# Fitting a helical minibinder to a YokE-like PH domain

This site poses a mixed chemical problem. Nonpolar and aromatic side chains lie exposed across strands and loops, interspersed with charges and backbone groups that need polar partners. A binder has to cover the first kind without stranding the second. The target is a YokE-like PH domain-containing protein from Frankiaceae, possibly just one domain of it, and the binder is an 88-residue helical miniprotein.

Target sequence: MGAGLFVENPVSVTCFLRGAADAVPPRWSFGVLILDGRTLTWRSFYYCSRNRVTRLPSRLDVEQVREVRGAEKFKIKADLFRIVVCQSTSGRLELGLPALDVPLVRRAIQRDQGESFPVSG

Starting binder: QLNIKALRFAVSLAFGFSNMPSTDEIKKLMSMAEEFEENESKKLYKDLLKFLEKLYKEAEKRVKEDDKILKAALKEMKKAIKQAKKEA

Modelled complex:
């Protein structure tokens, strides 16, 4: 019985998180996005010692990748980061990612939705 | 064997301290990371890792002792660098 012992190590990236979805902070928060198979979780550096982890909605639609703008520039360095704007069934959320990490995260999001499952709705 | 996941995480974390490196260091980090993604050679791996250690030391000196958020990020960066070094 192969119990699935091919457990890939999760991929982790720096991520600012903000949104209206449940459990997602309403203001830009600094932390780590963890890509573990088809699951996306995020943990804040602020609550690191308390192990608070936010499980992101399993179905995210990327609406836009935009630049950092306006007052966001006080928290997020605009020449290194991009904002990935996502919709989900529980609300809108935004991921502030280093530009080099954007393709990886988009593939993780789209892999869950793009090839294996038709869009329900 | 190269630990690409640890190296990528260390690069990603270094961007979180981007307010501290000079413009030249930012450009160099981006250039080295892009070059490595196109050609994952052992030489580029080691060069990038050495540059990340430099950036870590600079961030460590500038992060305030009472800044719990950045201190936690520094700890993660040190861990990622250490993991990447084990395979080199």
């Amino acid at each position: 019985m192969g119990a699935g012992l091919f457990v890939e190590n999760p991929v982790s990236v720096t991520c600012f998180l903000r949104g209206a979805a449940d459990a997602v902070p309403p203001r830009w928060s600094f932390g780590v996005l963890i890509l573990d198979g088809r699951t996306l979780t995020w943990r804040s550096f602020y609550y690191c010692s308390r192990n608070r982890v936010t499980r992101l909605p399993s179905r995210l639609d990327v609406e836009q990748v935009r630049e950092v703008r306006g007052a966001e520039k006080f928290k997020i360095k605009a020449d290194l980061f991009r904002i990935v704007v996502c919709q989900s069934t529980s609300g809108r959320l935004e991921l502030g990612l280093p530009a080099l990490d954007v393709p990886l995260v988009r593939r993780a999001i789209q892999r869950d939705q793009g090839e294996s499952f038709p869009v329900s709705g | 064997q190269l630990n690409i996941k640890a190296l990528r995480f260390a690069v990603s974390l270094a961007f979180g301290f981007s307010n501290m490196p000079s413009t030249d260091e930012i450009k160099k980090l981006m250039s080295m990371a892009e070059e490595f993604e196109e050609n994952e050679s052992k030489k580029l791996y080691k060069d990038l890792l050495k540059f990340l250690e430099k950036l870590y030391k600079e961030a460590e000196k500038r992060v305030k002792e009472d800044d719990k958020i950045l201190k936690a990020a520094l700890k993660e960066m040190k861990k990622a660098i250490k993991q990447a070094k084990k395979e080199a």

Nothing here was measured in a lab: the structures and outcomes are all computed predictions. Each trial alters the running best, initially the starting binder, and is ranked against it. Residues are the binder's unless marked as the target's.

## Helix 1 and the target's strands

What do F9K, R62L and I69V do together? F9, in helix 1, rests on target S12, V13 and V32. I69, in helix 4, meets target F30 and Y46, while R62 in helix 3 has no lasting contact. The variant ranks far lower, with no reliable docking arrangement. A charged lysine on a largely nonpolar patch is a plausible cause, though three changes share the result.

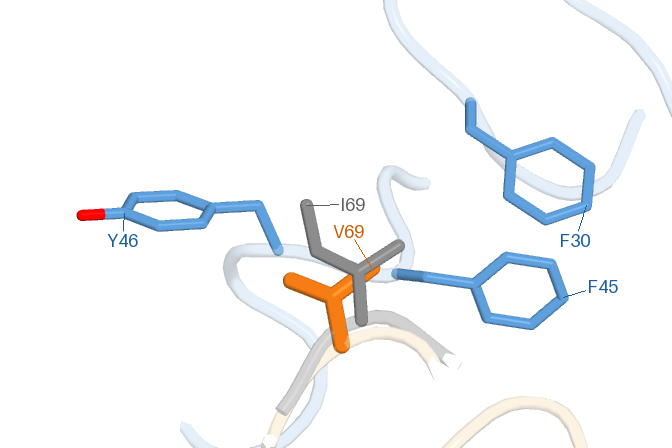
I69V beside target F30, F45 and Y46, overlaid on the earlier pose, with the old side chain gray, the new one orange and target residues blue. Here and below, any dashes link polar atoms that lie close in one sampled model; the discussion ignores those that don't recur across predictions.

What if F9K comes with E38K instead? E38, in helix 2, stays clear of the target. Again the design ranks far lower and cannot be placed with confidence. F9K is common to both trials, which points to the loss of the ring against the target's valines.

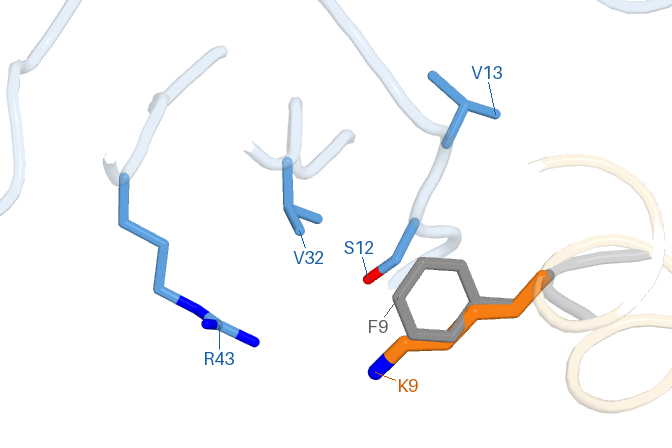
F9K near target S12, V13, V32 and R43, overlaid on the earlier pose.

How do R8N, F9Q and E76I fare? R8 grazes target L104, F9 covers the valines, and E76 in helix 4 forms a salt bridge with target R43 while leaning on target F45. The ranking falls steeply, and the pose is uncertain. Glutamine is polar and isoleucine cannot pair with arginine, so either could contribute.

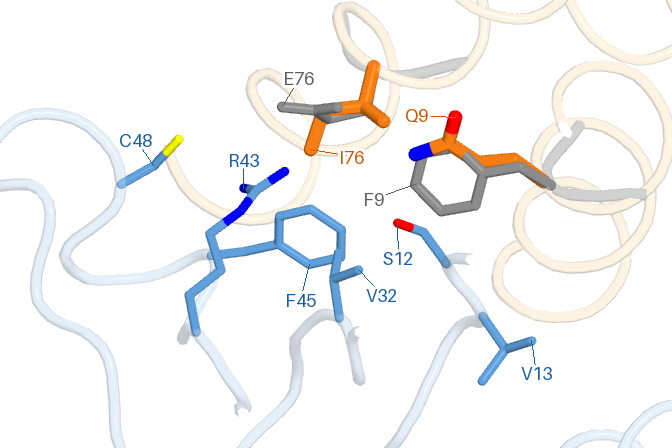
F9Q and E76I with target V13, V32, R43 and F45, overlaid on the earlier pose.

What follows from F9L, G16L and E34V? Besides F9's patch, this involves G16, which just reaches target T14, F30 and F81, and E34, which lies against target L100. This design ranks far lower, without a dependable pose. Leucine keeps position 9 nonpolar but may cover less, and at position 16 it may be too bulky.

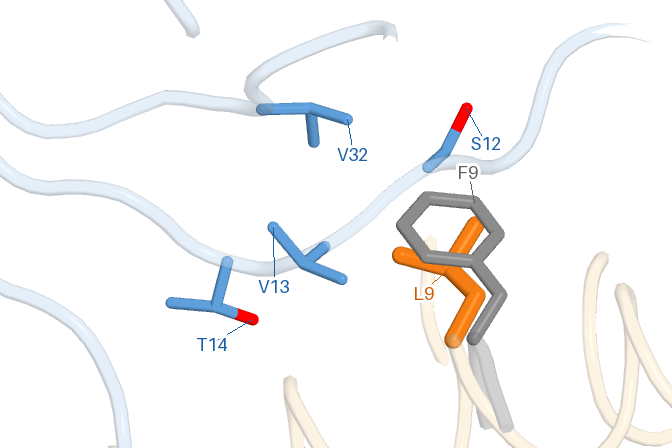
F9L beside target S12, V13, T14 and V32.

Where does pairing F9K with F15L lead? These are both aromatic contacts of helix 1, with F15 nestled among target L80, F81, P98 and L100. The pair ranks far lower and finds no settled position. Given the earlier F9K results, this says little about F15L itself.

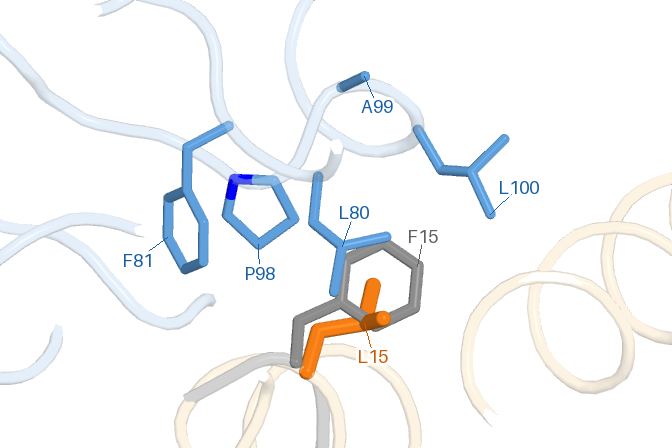
F15L near target L80, F81, P98 and L100, overlaid on the earlier pose.

What about R8L, S12K and E76M? R8 skims target L104 and E76 pairs with target R43. S12 sits on target V13 and hydrogen-bonds to target D101 and to both the side chain and backbone of target T14. The result ranks far lower, its placement unresolved. Lysine probably cannot fit serine's close network, and methionine gives up the salt bridge.

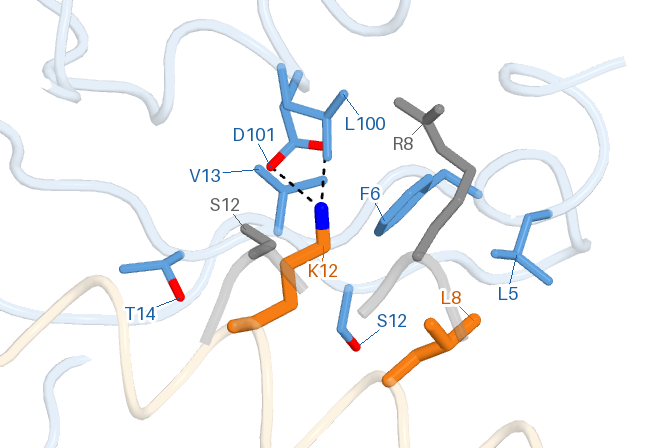
S12K and R8L near target V13, T14, L100 and D101.

What happens with F9L, G16L and A72F? F9 and G16 face the target's strands, and A72 in helix 4 lies against target F45 and C48. Once more the ranking is far lower and no pose is trustworthy. Enlarging two small residues may crowd the interface, but F9L and G16L remain unseparated.

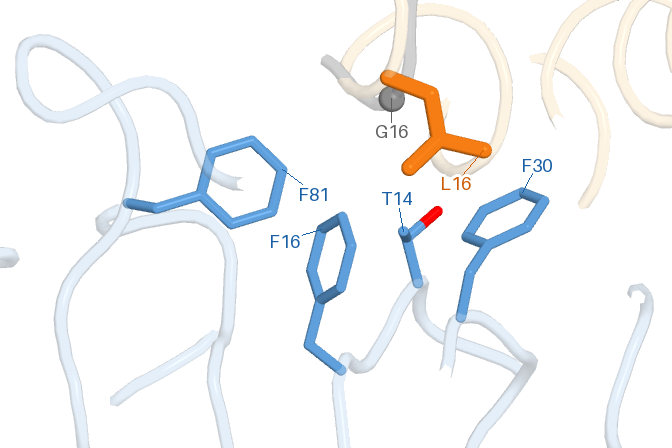
G16L beside target T14, F16, F30 and F81.

How does the binder respond to R8E, L13A and A72E? R8 lies near target L104, and L13 and A72 both touch target F45. L13 also makes a backbone hydrogen bond to target T14. This variant ranks far lower, with no convincing pose. Alanine could keep that bond, so likelier causes are thinner packing on target F45 or new negative charge near that ring and target D101.

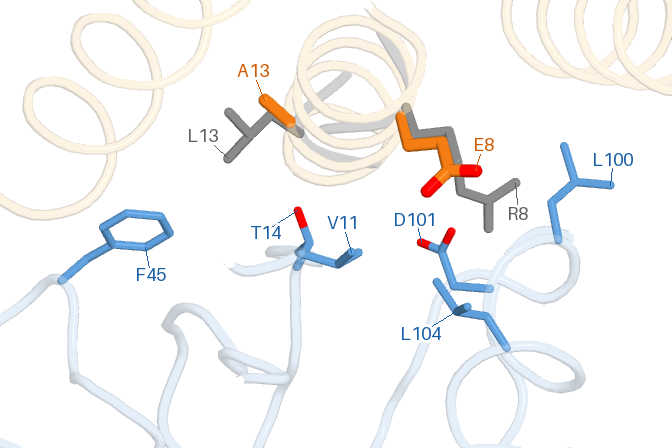
R8E and L13A with target T14, F45, D101 and L104, overlaid on the earlier pose.

## The rim and the target's loops

What comes of K5Y and A33K? K5, early in helix 1, touches target N9 and V11 and hydrogen-bonds to that asparagine's backbone. A33 in helix 2 brushes target L100. The design ranks lower, so the starting binder remains the running best. Y5 keeps the packing without the hydrogen bond, and K33 meets target L100 while E34 loses it. Either rearrangement might be responsible.

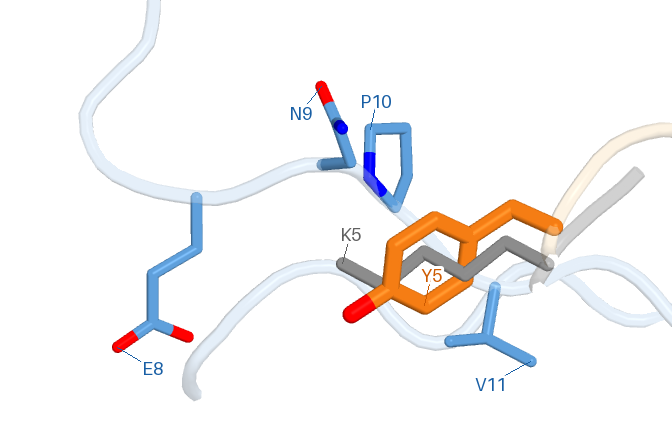
K5Y beside target E8, N9, P10 and V11.

What is the effect of K5N, F15L and I69V? K5 contacts target N9 and V11, F15 the patch around target P98, and I69 target F30 and Y46. This combination ranks higher and becomes the running best. N5 only grazes target N9, P10 and V11, L15 keeps just target P98, and V69 adds target F45. Smaller side chains may let the helices settle better, though no one change can be credited. K5's hydrogen bond is evidently dispensable here.

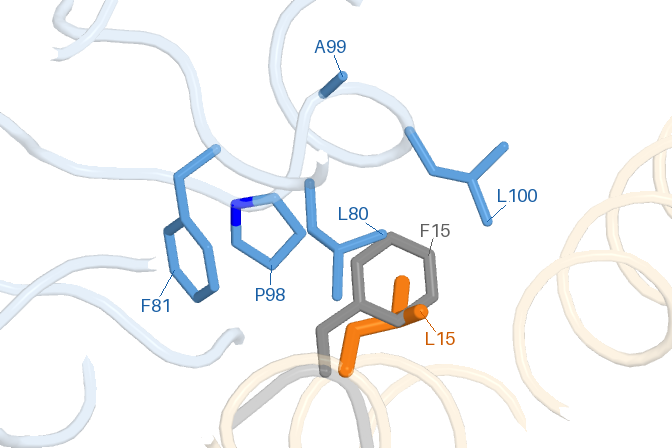
F15L beside target L80, F81, P98 and L100.

What do I26V, E37F and V69I bring? In helix 2, I26 rests on target L80 and E37 has no regular partner. V69 touches target F30, F45 and Y46. The ranking is about level, and the changes are not kept. V26 still reaches target L80, F37 brushes target L100, and I69 loses target F45. Each effect may be small, or they may cancel.

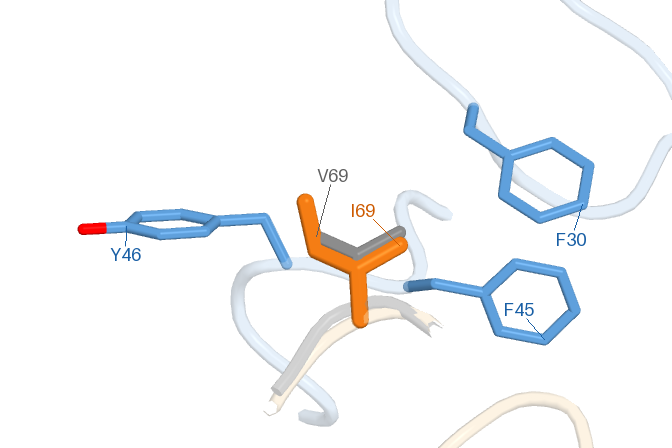
V69I beside target F30, F45 and Y46.

How do N5D, E37D and L70G compare? N5 lightly touches the target around N9, E37 makes no stable contact, and L70 in helix 4 lies on target F30. The variant ranks lower and is set aside. D5 still grazes target N9 and V11, while D37 and G70 hold no contact. Glycine removes a nonpolar surface and tends to loosen helices, making L70G a reasonable suspect.

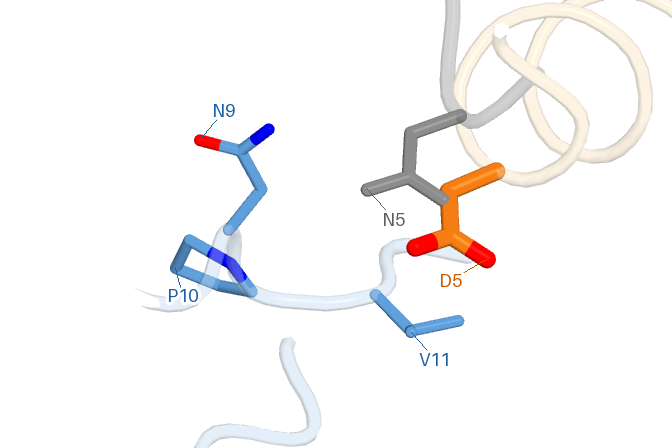
N5D near target N9, P10 and V11.

## Around target D101 and L100

What results from S12R with L15F? S12 hydrogen-bonds to target T14 and D101, and L15 sits on target P98. The pair ranks far lower, with no credible pose. The starting binder docked with F15, so suspicion falls on arginine. Like lysine, it is probably too long here, despite the opposite charge on target D101.

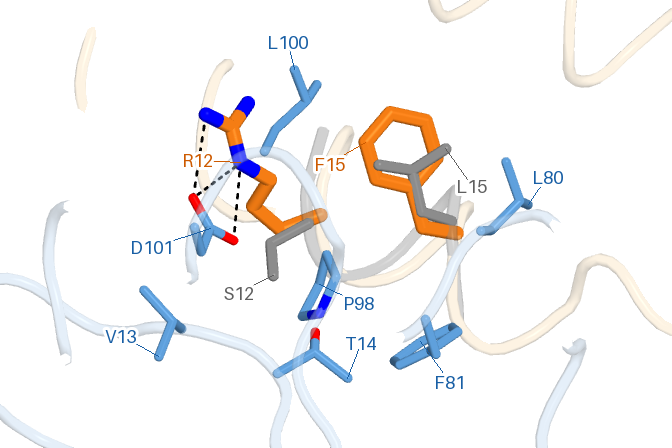
S12R and L15F with target T14, F81, P98 and D101.

And E37F together with F51L? Neither E37 nor F51, in helix 3, has a persistent target contact. The design ranks higher, and both changes enter the running best. F37 now packs against target L100, a good match for a nonpolar ring. Elsewhere, R8 settles on target V13 and the backbone of F17 hydrogen-bonds to target K77. L51 stays off the target but might adjust the helical bundle. Since E37F brought no net gain in its earlier combination, it cannot take sole credit.

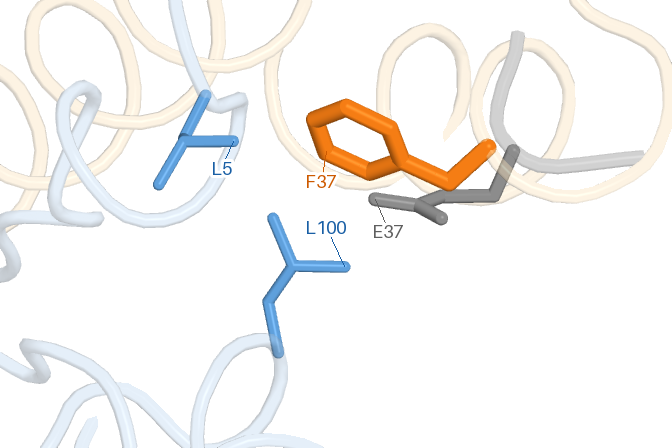
E37F near target L5 and L100.

## The binder's N-terminal end and helix 2

What do N3H and E38K do? Neither N3, in the opening loop, nor E38 regularly touches the target. The ranking is essentially unchanged, and the running best stays. Both new residues remain uninvolved, while L2 gains contact with target N9 and R8 loses target V13, perhaps an even trade.

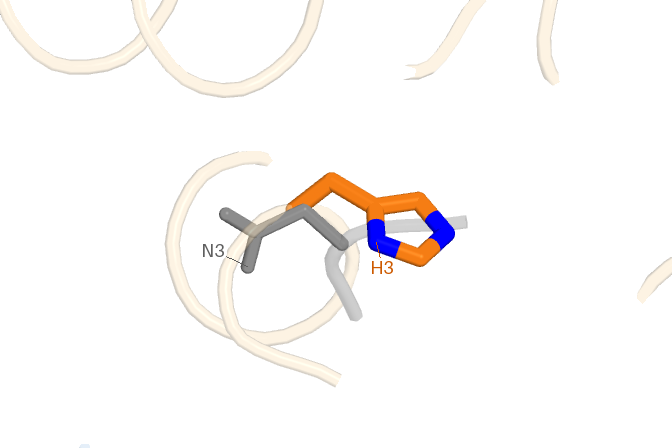
N3H, with no target residue near enough to draw.

How does the design take F9D and I26K? F9 covers target V13 and V32, and I26 lies on target L80. It ranks far lower, with no reliable placement, and is dropped. Both changes put a charge against nonpolar side chains, which probably costs hydration without supplying a partner.

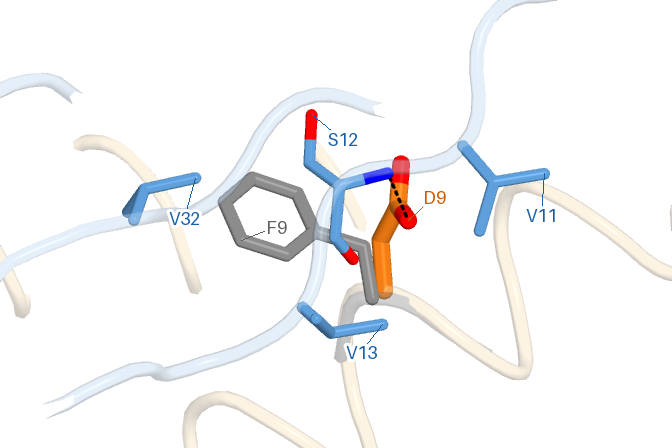
F9D beside target V11, S12, V13 and V32.

What about N3H with S31K? N3 and S31, the latter in helix 2, both lack steady target contacts. The variant ranks about the same and is not carried forward. Neither replacement engages the target, and although L2 again meets target N9, that brings no evident benefit.

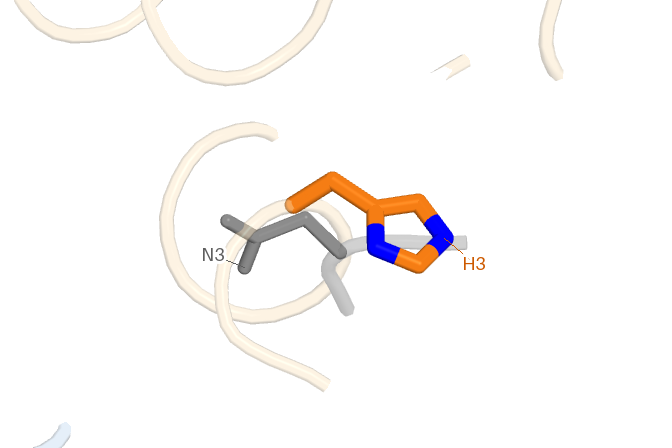
N3H, again with no target residue close enough to show.

## What this target asks of a binder

The overall best design carries K5N, F15L, E37F, F51L and I69V. It ranks far higher than the start, and its interface is predicted with confidence.

Final binder: QLNINALRFAVSLALGFSNMPSTDEIKKLMSMAEEFFENESKKLYKDLLKLLEKLYKEAEKRVKEDDKVLKAALKEMKKAIKQAKKEA

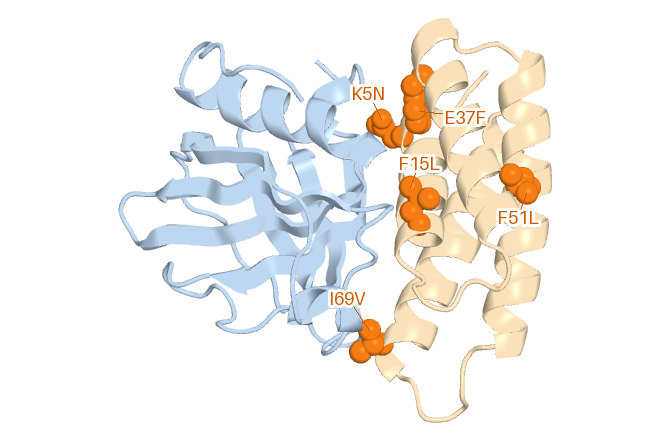
The whole final complex, with the target pale blue, the binder pale orange and side chains that differ from the start as orange spheres.

The predictions favor a helix 1 that keeps phenylalanine at position 9, over target V13 and V32, and a small hydrogen-bonding serine at position 12, beside target T14 and D101. Every variant that replaced either ranked far lower, though always with other changes present. In the final model, R8 also forms a salt bridge with target D101, L13 rests on target F45, and leucine suffices at position 15 against target P98.

On the flanks, the predictions favor nonpolar cover: I26 on target L80, F37 alongside E34 on target L100, and compact V69, A72 and A73 against the target's aromatic F30, F45 and Y46. E76 supplies a counter-charge for target R43.

They argue against charges on the nonpolar patches, long side chains at position 12 and, more tentatively, bulk at 16 or 72 and glycine at 70. Positions 3, 31 and 38 lie off the interface and appear to leave room for variation.